# A minibinder for the Escherichia coli AIDA repeat-containing protein

Our target was the AIDA repeat-containing protein from Escherichia coli.

Target sequence: HQYGTFSIASNLATNMLLENGGNLLVLAGTEARDSTVGNGGAMQNLGQDFATKVNSGGQYTLGRSKDEFQALARAEDLLIAGGTAIVYAGTLADASVSGATGSLSLMTPRDNVTPVKLEGVVRITDSATLTIGNGVDTTLADLTAA

Starting binder: ELIKYFDEEDIEEALDALSYMFPDYSEEEIREIYDSLEGIELYKSKSSLILIVEYEGNTYIIMKALPN

Predicted structure:
Amino acid sequence: HQYGTFSIASNLATNMLLENGGNLLVLAGTEARDSTVGNGGAMQNLGQDFATKVNSGGQYTLGRSKDEFQALARAEDLLIAGGTAIVYAGTLADASVSGATGSLSLMTPRDNVTPVKLEGVVRITDSATLTIGNGVDTTLADLTAA
Amino acid sequence: ELIKYFDEEDIEEALDALSYMFPDYSEEEIREIYDSLEGIELYKSKSSLILIVEYEGNTYIIMKALPN
Repeated sequence: HQYGTFSIASNLATNMLLENGGNLLVLAGTEARDSTVGNGGAMQNLGQDFATKVNSGGQYTLGRSKDEFQALARAEDLLIAGGTAIVYAGTLADASVSGATGSLSLMTPRDNVTPVKLEGVVRITDSATLTIGNGVDTTLADLTAA
Repeated sequence: ELIKYFDEEDIEEALDALSYMFPDYSEEEIREIYDSLEGIELYKSKSSLILIVEYEGNTYIIMKALPN
């Protein structure tokens, strides 16, 4: 199977294409870059992720596996282009959510879980949905809608 | 490096990685999944592993850091 490129010595996956039952789990201490989550694909991020695009039918989560919440998990430059993303813990920076099916949900922190942090510019366009749970830390974020 | 012959540690590491992908399953259920895999590849370095499994027609890729 060809899903993208792995660098085991660098704990890194790049250019992953996840669709049609393809699933990627990035655990703490590992990293993904430049991936695409398409229809029927999924990505769960408990490590570091950069420049992932989540298209319609794709599913993305940040900061949770089992009953563990990872406060150090981070996603940057996340482009939710019709797909669905849920942030349970960690930090999300410089995100865009677009399209009528596009959805980004920032969850209210569970007891004793560090609140989700939102940083940088977060844009909502083209009738997309942004849901911000009570207690999410938005003090370092600029939210814009078009 | 691709691991061709799994020793007991490789099997336990694979089972552990699978438990993160299927978090609601018991240890016994994870072993049943392992025994039912349609494909398995394990790549290891000193710092990480990558487990790739085929299960019920889906591909699951787990990246996990190894302790020093």

Every structure and binding effect you will meet here was predicted by computation, and none was measured.

## The strands and the helix

In round one, predicted binding after T59Y remained comparable. Thr59, on the binder's third strand, lay against target Tyr3 and made backbone hydrogen bonds with target Gly21 and Asn23. Tyrosine kept these and reached target Gly22, but binder Glu54 lost its hydrogen bond to Tyr3. The starting design remained the current lead.

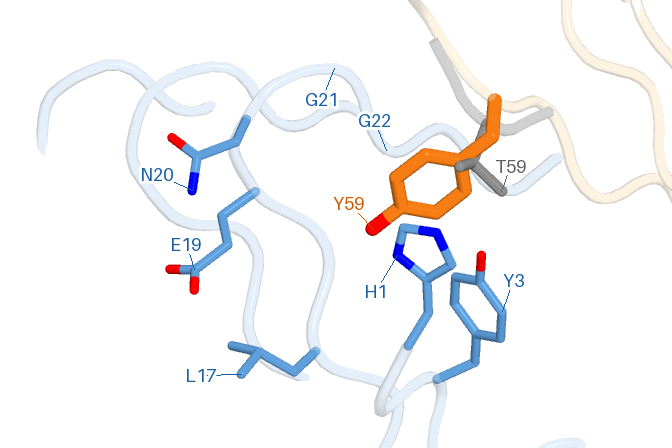
T59Y near target Tyr3, Gly21 and Gly22, with the old side chain gray, the new one orange and target residues blue. Here and below, any dashes link polar atoms that lie close in one sampled model; some don't hold up in repeat predictions, and the text doesn't count them.

When it came to E1L/Y43E in round two, predicted binding got far worse, and the binder could no longer be placed reliably. Binder Glu1 had only grazed target Ile8, while Tyr43, on the first strand, had rested against it. A carboxylate probably makes poor cover for isoleucine, though the substitutions were not tested separately.

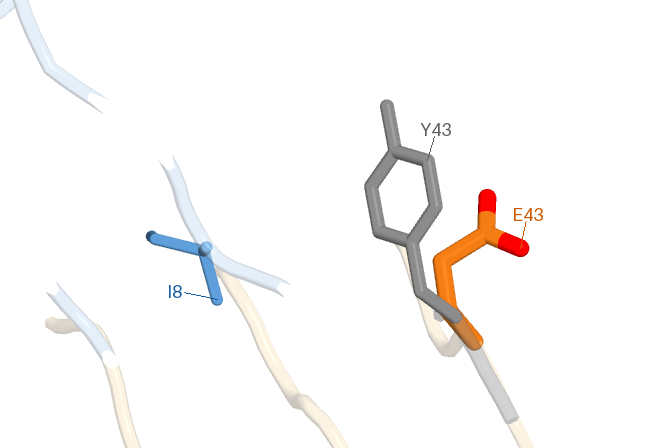
Y43E beside target Ile8.

With M21F/S45D in round three, the modelled complex held about as well as before. In the binder's helix, phenylalanine kept methionine's contact with target Leu25 and added Asn23. On the first strand, aspartate moved serine's hydrogen bond from the backbone of target Ile8 to that of Ala9. Other contacts came and went, and neither substitution was kept.

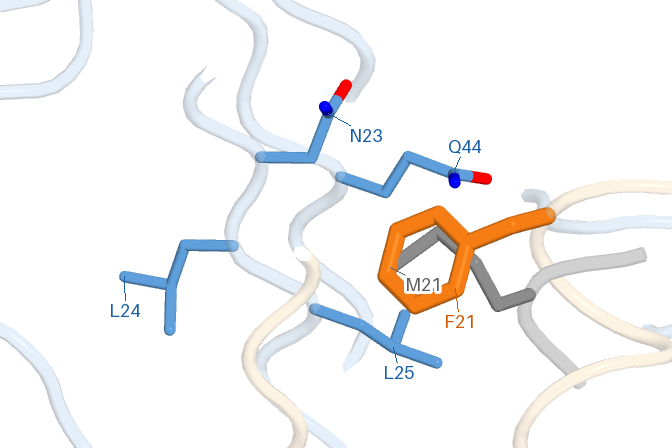
M21F near target Asn23, Leu25 and Gln44.

## The face of the sheet

By the model's reckoning, round four's F6L/I50V variant was a stronger binder, and it became the current lead. Binder position 6, in a loop, made no steady target contact either way. On the second strand, Val50 met target Phe6 and Ile8 just as isoleucine had. The smaller side chain may have fitted more easily, but the contacts do not explain the gain or tell us which substitution supplied it.

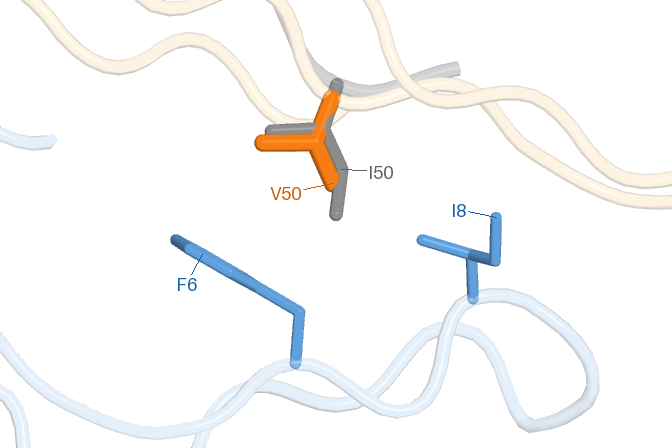
I50V against target Phe6 and Ile8.

Predicted binding after T59Y/K64A, in round five, deteriorated. The binder's new tyrosine spread over target His1, Tyr3, Gly21 and Gly22 and hydrogen-bonded to the backbone of Leu17. Further along the third strand, alanine kept lysine's contact with target Leu27. Notice that touching more of the target did not help.

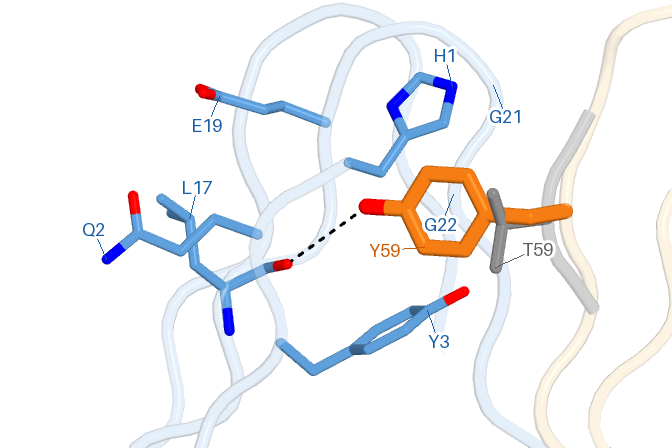
T59Y near target His1, Tyr3, Leu17 and Gly22.

When it came to T59Y alone in round six, predicted binding again got worse than the current lead's. The ring made similar contacts, adding a hydrogen bond to the backbone of target Gln2, while binder Ile62 lost target Leu27. Perhaps accommodating it disturbed the strand. So a substitution that was neutral in the starting design carried a cost in this background.

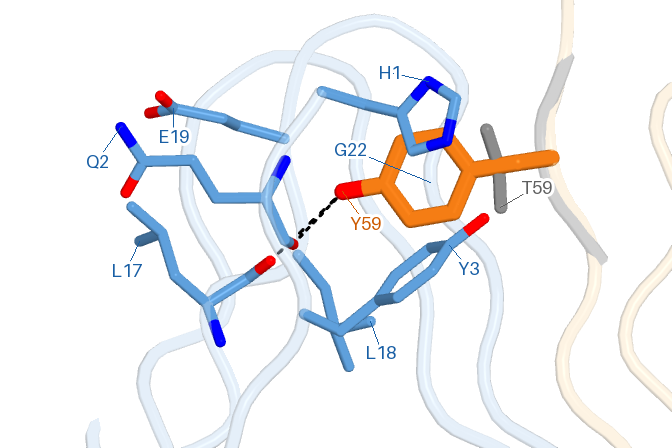
T59Y near target Gln2, Tyr3 and Leu17.

## The loops and neighboring strands

Owing to P23F/S48G in round seven, the modelled complex strengthened, and both substitutions were carried forward. In the loop after the binder's helix, proline had touched target Lys66, and phenylalanine reached Arg64 as well. An aromatic ring can lie well along such long, positively charged side chains.

At the start of the second strand, glycine gave up serine's hydrogen bonds to target Ile8 and Asn11, while binder Ser47 settled against target Ala9. Either the ring or the more flexible turn could have helped.

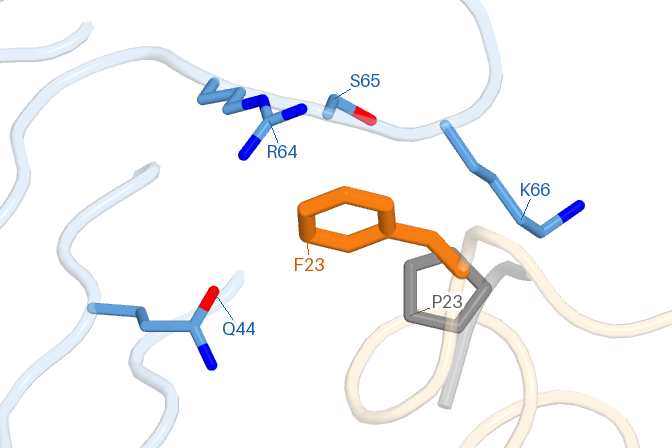
P23F near target Arg64, Ser65 and Lys66.

By the model's reckoning, round eight's E41A/I61P variant was a far weaker binder, with no dependable binding position. Binder Glu41 had made no steady target contact. Ile61, however, sat mid-strand against target Tyr3, Phe6 and Leu24, its backbone paired with Asn23 and Leu25. Proline lacks the amide hydrogen that such pairing needs, so it was the likelier cause.

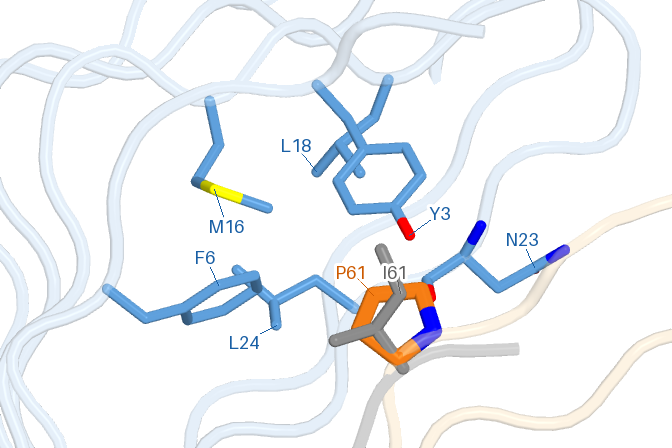
I61P laid onto the earlier design's pose, near target Tyr3, Phe6, Asn23 and Leu24.

Predicted binding after S45T, in round nine, remained comparable. Binder Ser45 had touched target Ile8 and hydrogen-bonded to its backbone. Threonine, with its extra methyl group, lost that bond but touched both Ile8 and Ala9. This looked like an even trade, and the current lead stood.

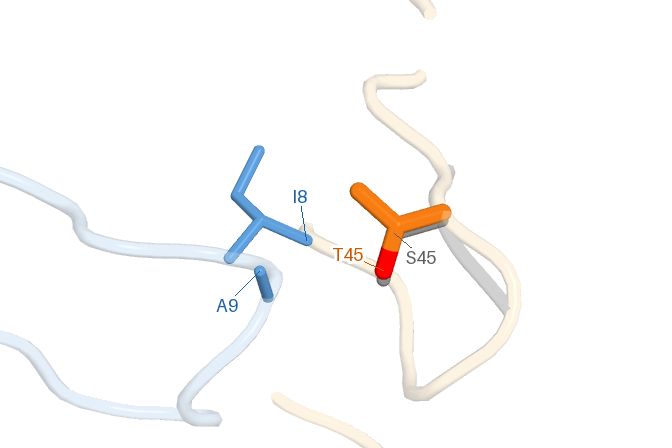
S45T beside target Ile8 and Ala9.

When it came to S45D in round ten, predicted binding got better, and this variant became the current lead. Aspartate also exchanged serine's hydrogen bond for contact with target Ile8 and Ala9. Since threonine had done the same, contacts alone do not explain the gain. The negative charge may have suited this short target helix, although it had brought no net benefit alongside M21F in round three.

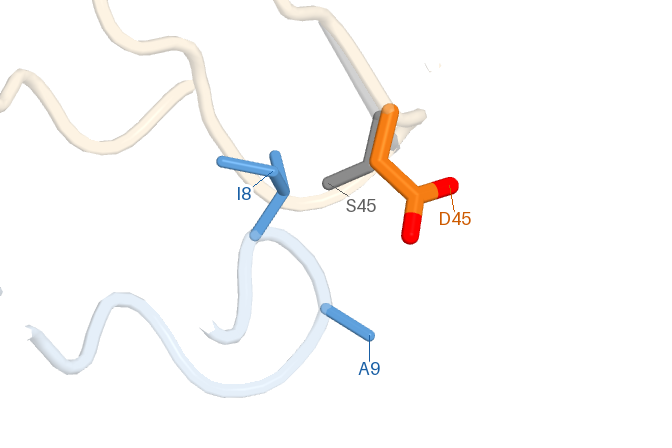
S45D beside target Ile8 and Ala9.

## The third strand and the rim

Owing to T59R/K64A in round eleven, the modelled complex weakened sharply. Arginine kept the binder's backbone pairing but left target Tyr3 for His1. Alanine only brushed target Leu27, where lysine's long hydrocarbon stem had lain. Losing cover at both ends of the strand may have accounted for the drop.

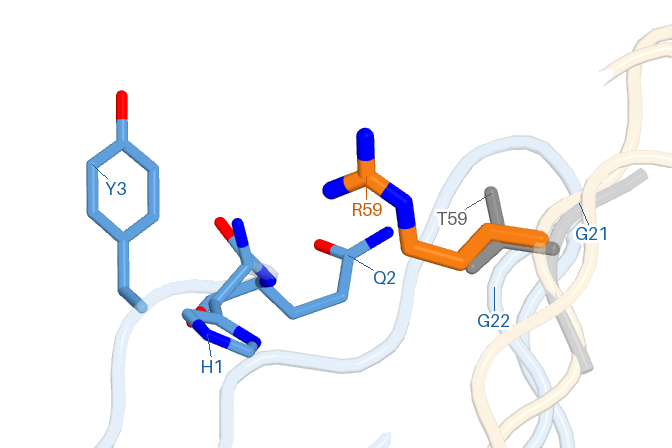
T59R near target His1, Tyr3 and Gly21.

By the model's reckoning, round twelve's K44Q/T59K variant was a weaker binder than the current lead. Binder position 44, on the first strand, hardly reached target Ile8 before or after. Lys59 kept threonine's contacts, but binder Ile52 lost target Tyr3. Compact, beta-branched threonine may support this strand better than flexible lysine, though the pair left that unproven.

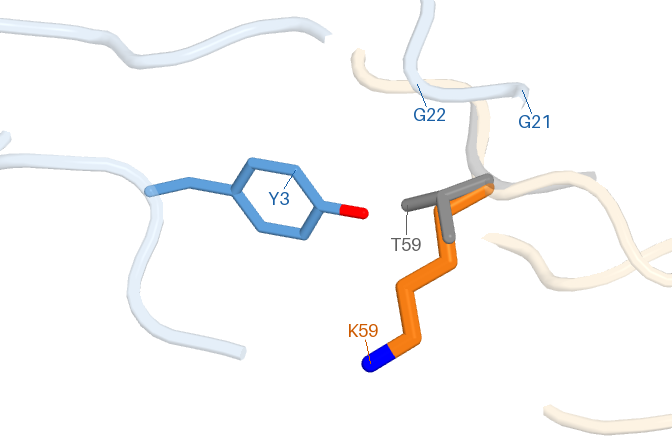
T59K near target Tyr3, Gly21 and Gly22.

Predicted binding after M21I/E54K, in round thirteen, deteriorated. From the binder's helix, the shorter isoleucine scarcely reached target Leu25, which methionine had covered. On the second strand, lysine lost glutamate's hydrogen bond to target Tyr3, plausibly because it cannot accept one. Binder Phe23 also slipped off target Arg64.

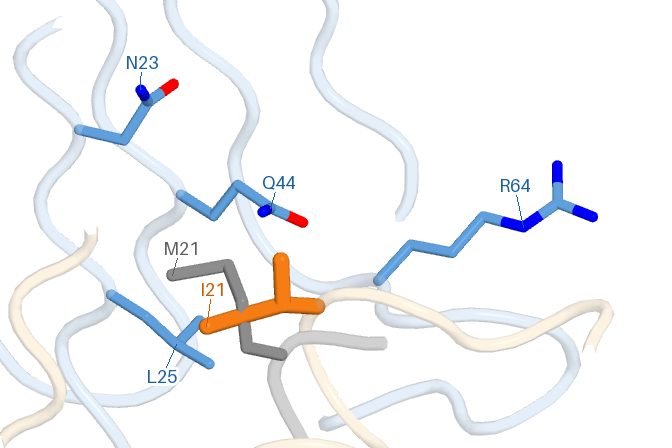
M21I near target Asn23, Leu25 and Gln44.

When it came to D24Q/N58P in round fourteen, predicted binding got far worse, and the binder shifted on the target. In the binder's loop, neutral glutamine lost the salt bridge that Asp24 had made with target Lys66. Proline, at the entrance to the third strand, lost asparagine's contact with target Gly21. Contacts with target Phe6, Ile8 and Ala9 fell away too, and either substitution could have been responsible.

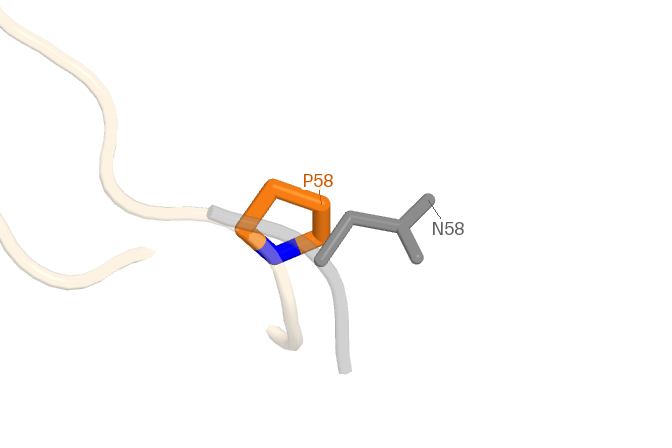
N58P with the old binder laid onto the new pose, where no target residue is close enough to be drawn.

Owing to M21K/Y43K in round fifteen, the modelled complex weakened. Binder Lys21 only skimmed target Leu25, while Lys43 still reached target Ile8, and Phe23 again lost target Arg64. Both substitutions put charge beside greasy target side chains, which probably suited them less than methionine and tyrosine had.

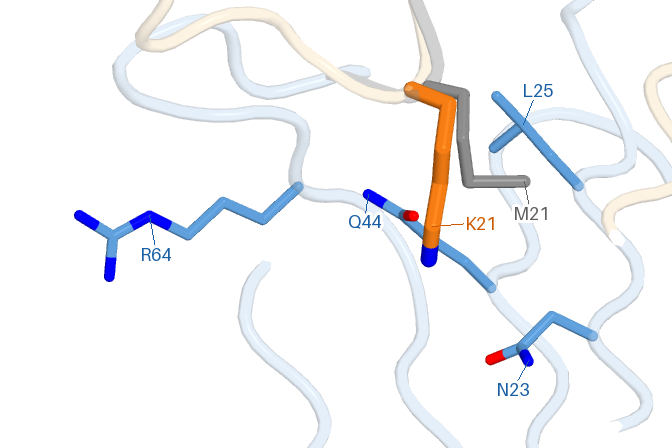
M21K near target Asn23, Leu25 and Gln44.

By the model's reckoning, round sixteen's T59M/K64R variant was a weaker binder than the current lead. On the binder's third strand, methionine kept target Tyr3 and the backbone pairing, and arginine kept target Leu27. Binder Phe23 lost target Arg64, but other contacts appeared, so the contacts offer no clear explanation.

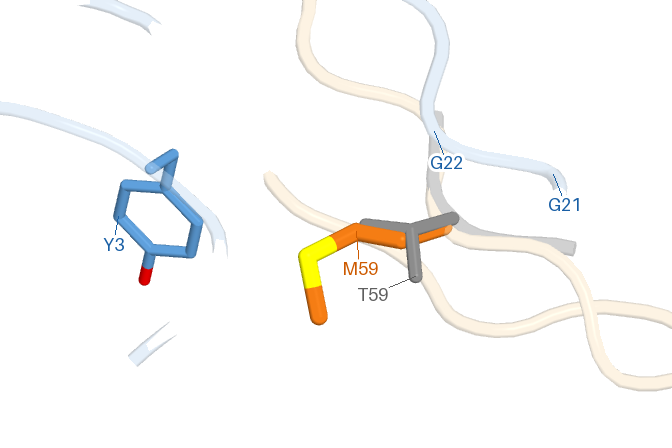
T59M near target Tyr3, Gly21 and Gly22.

## What this target wants

The best design was the one from round ten, carrying F6L/P23F/S45D/S48G/I50V. It was predicted to bind far better than the start, with a confidently modelled interface.

Final binder: ELIKYLDEEDIEEALDALSYMFFDYSEEEIREIYDSLEGIELYKDKSGLVLIVEYEGNTYIIMKALPN

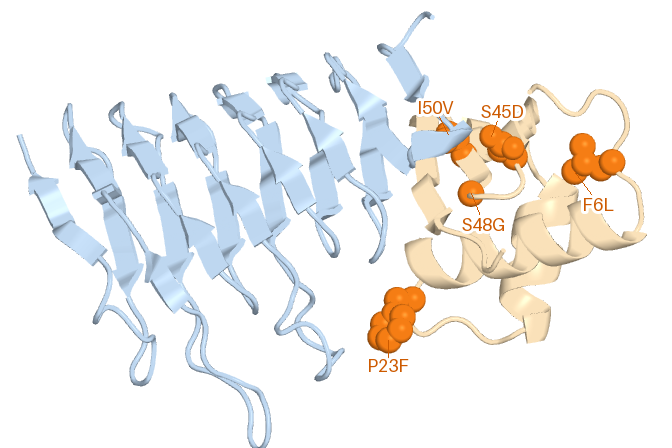
The whole final complex, with the target pale blue, the binder pale orange and the side chains that differ from the start as orange spheres.

The predictions favored an unbroken binder strand, with Thr59, Ile61 and Met63 pairing backbone to backbone along the target from Gly21 to Leu27. Hydrophobic side chains flanked that seam: binder Val50, Ile52, Ile61 and Met63 covered the patch formed by target Tyr3, Phe6, Ile8 and Leu24, while binder Tyr20, Met21, Ile62 and the stem of Lys64 covered target Leu25 and Leu27.

At the rim, they favored an aromatic at binder position 23 and an acid at 24, facing target Arg64 and Lys66. Near target Ile8 and Ala9, they favored tyrosine at binder position 43, aspartate at 45 and glycine at 48, with Glu54 accepting a hydrogen bond from target Tyr3 elsewhere. Of the retained substitutions, only S45D was tested alone.

Finally, mostly on the evidence of paired substitutions, the predictions argued against proline in the pairing strand, charge at binder positions 21 and 43, and larger side chains at 59, even when those touched more of the target.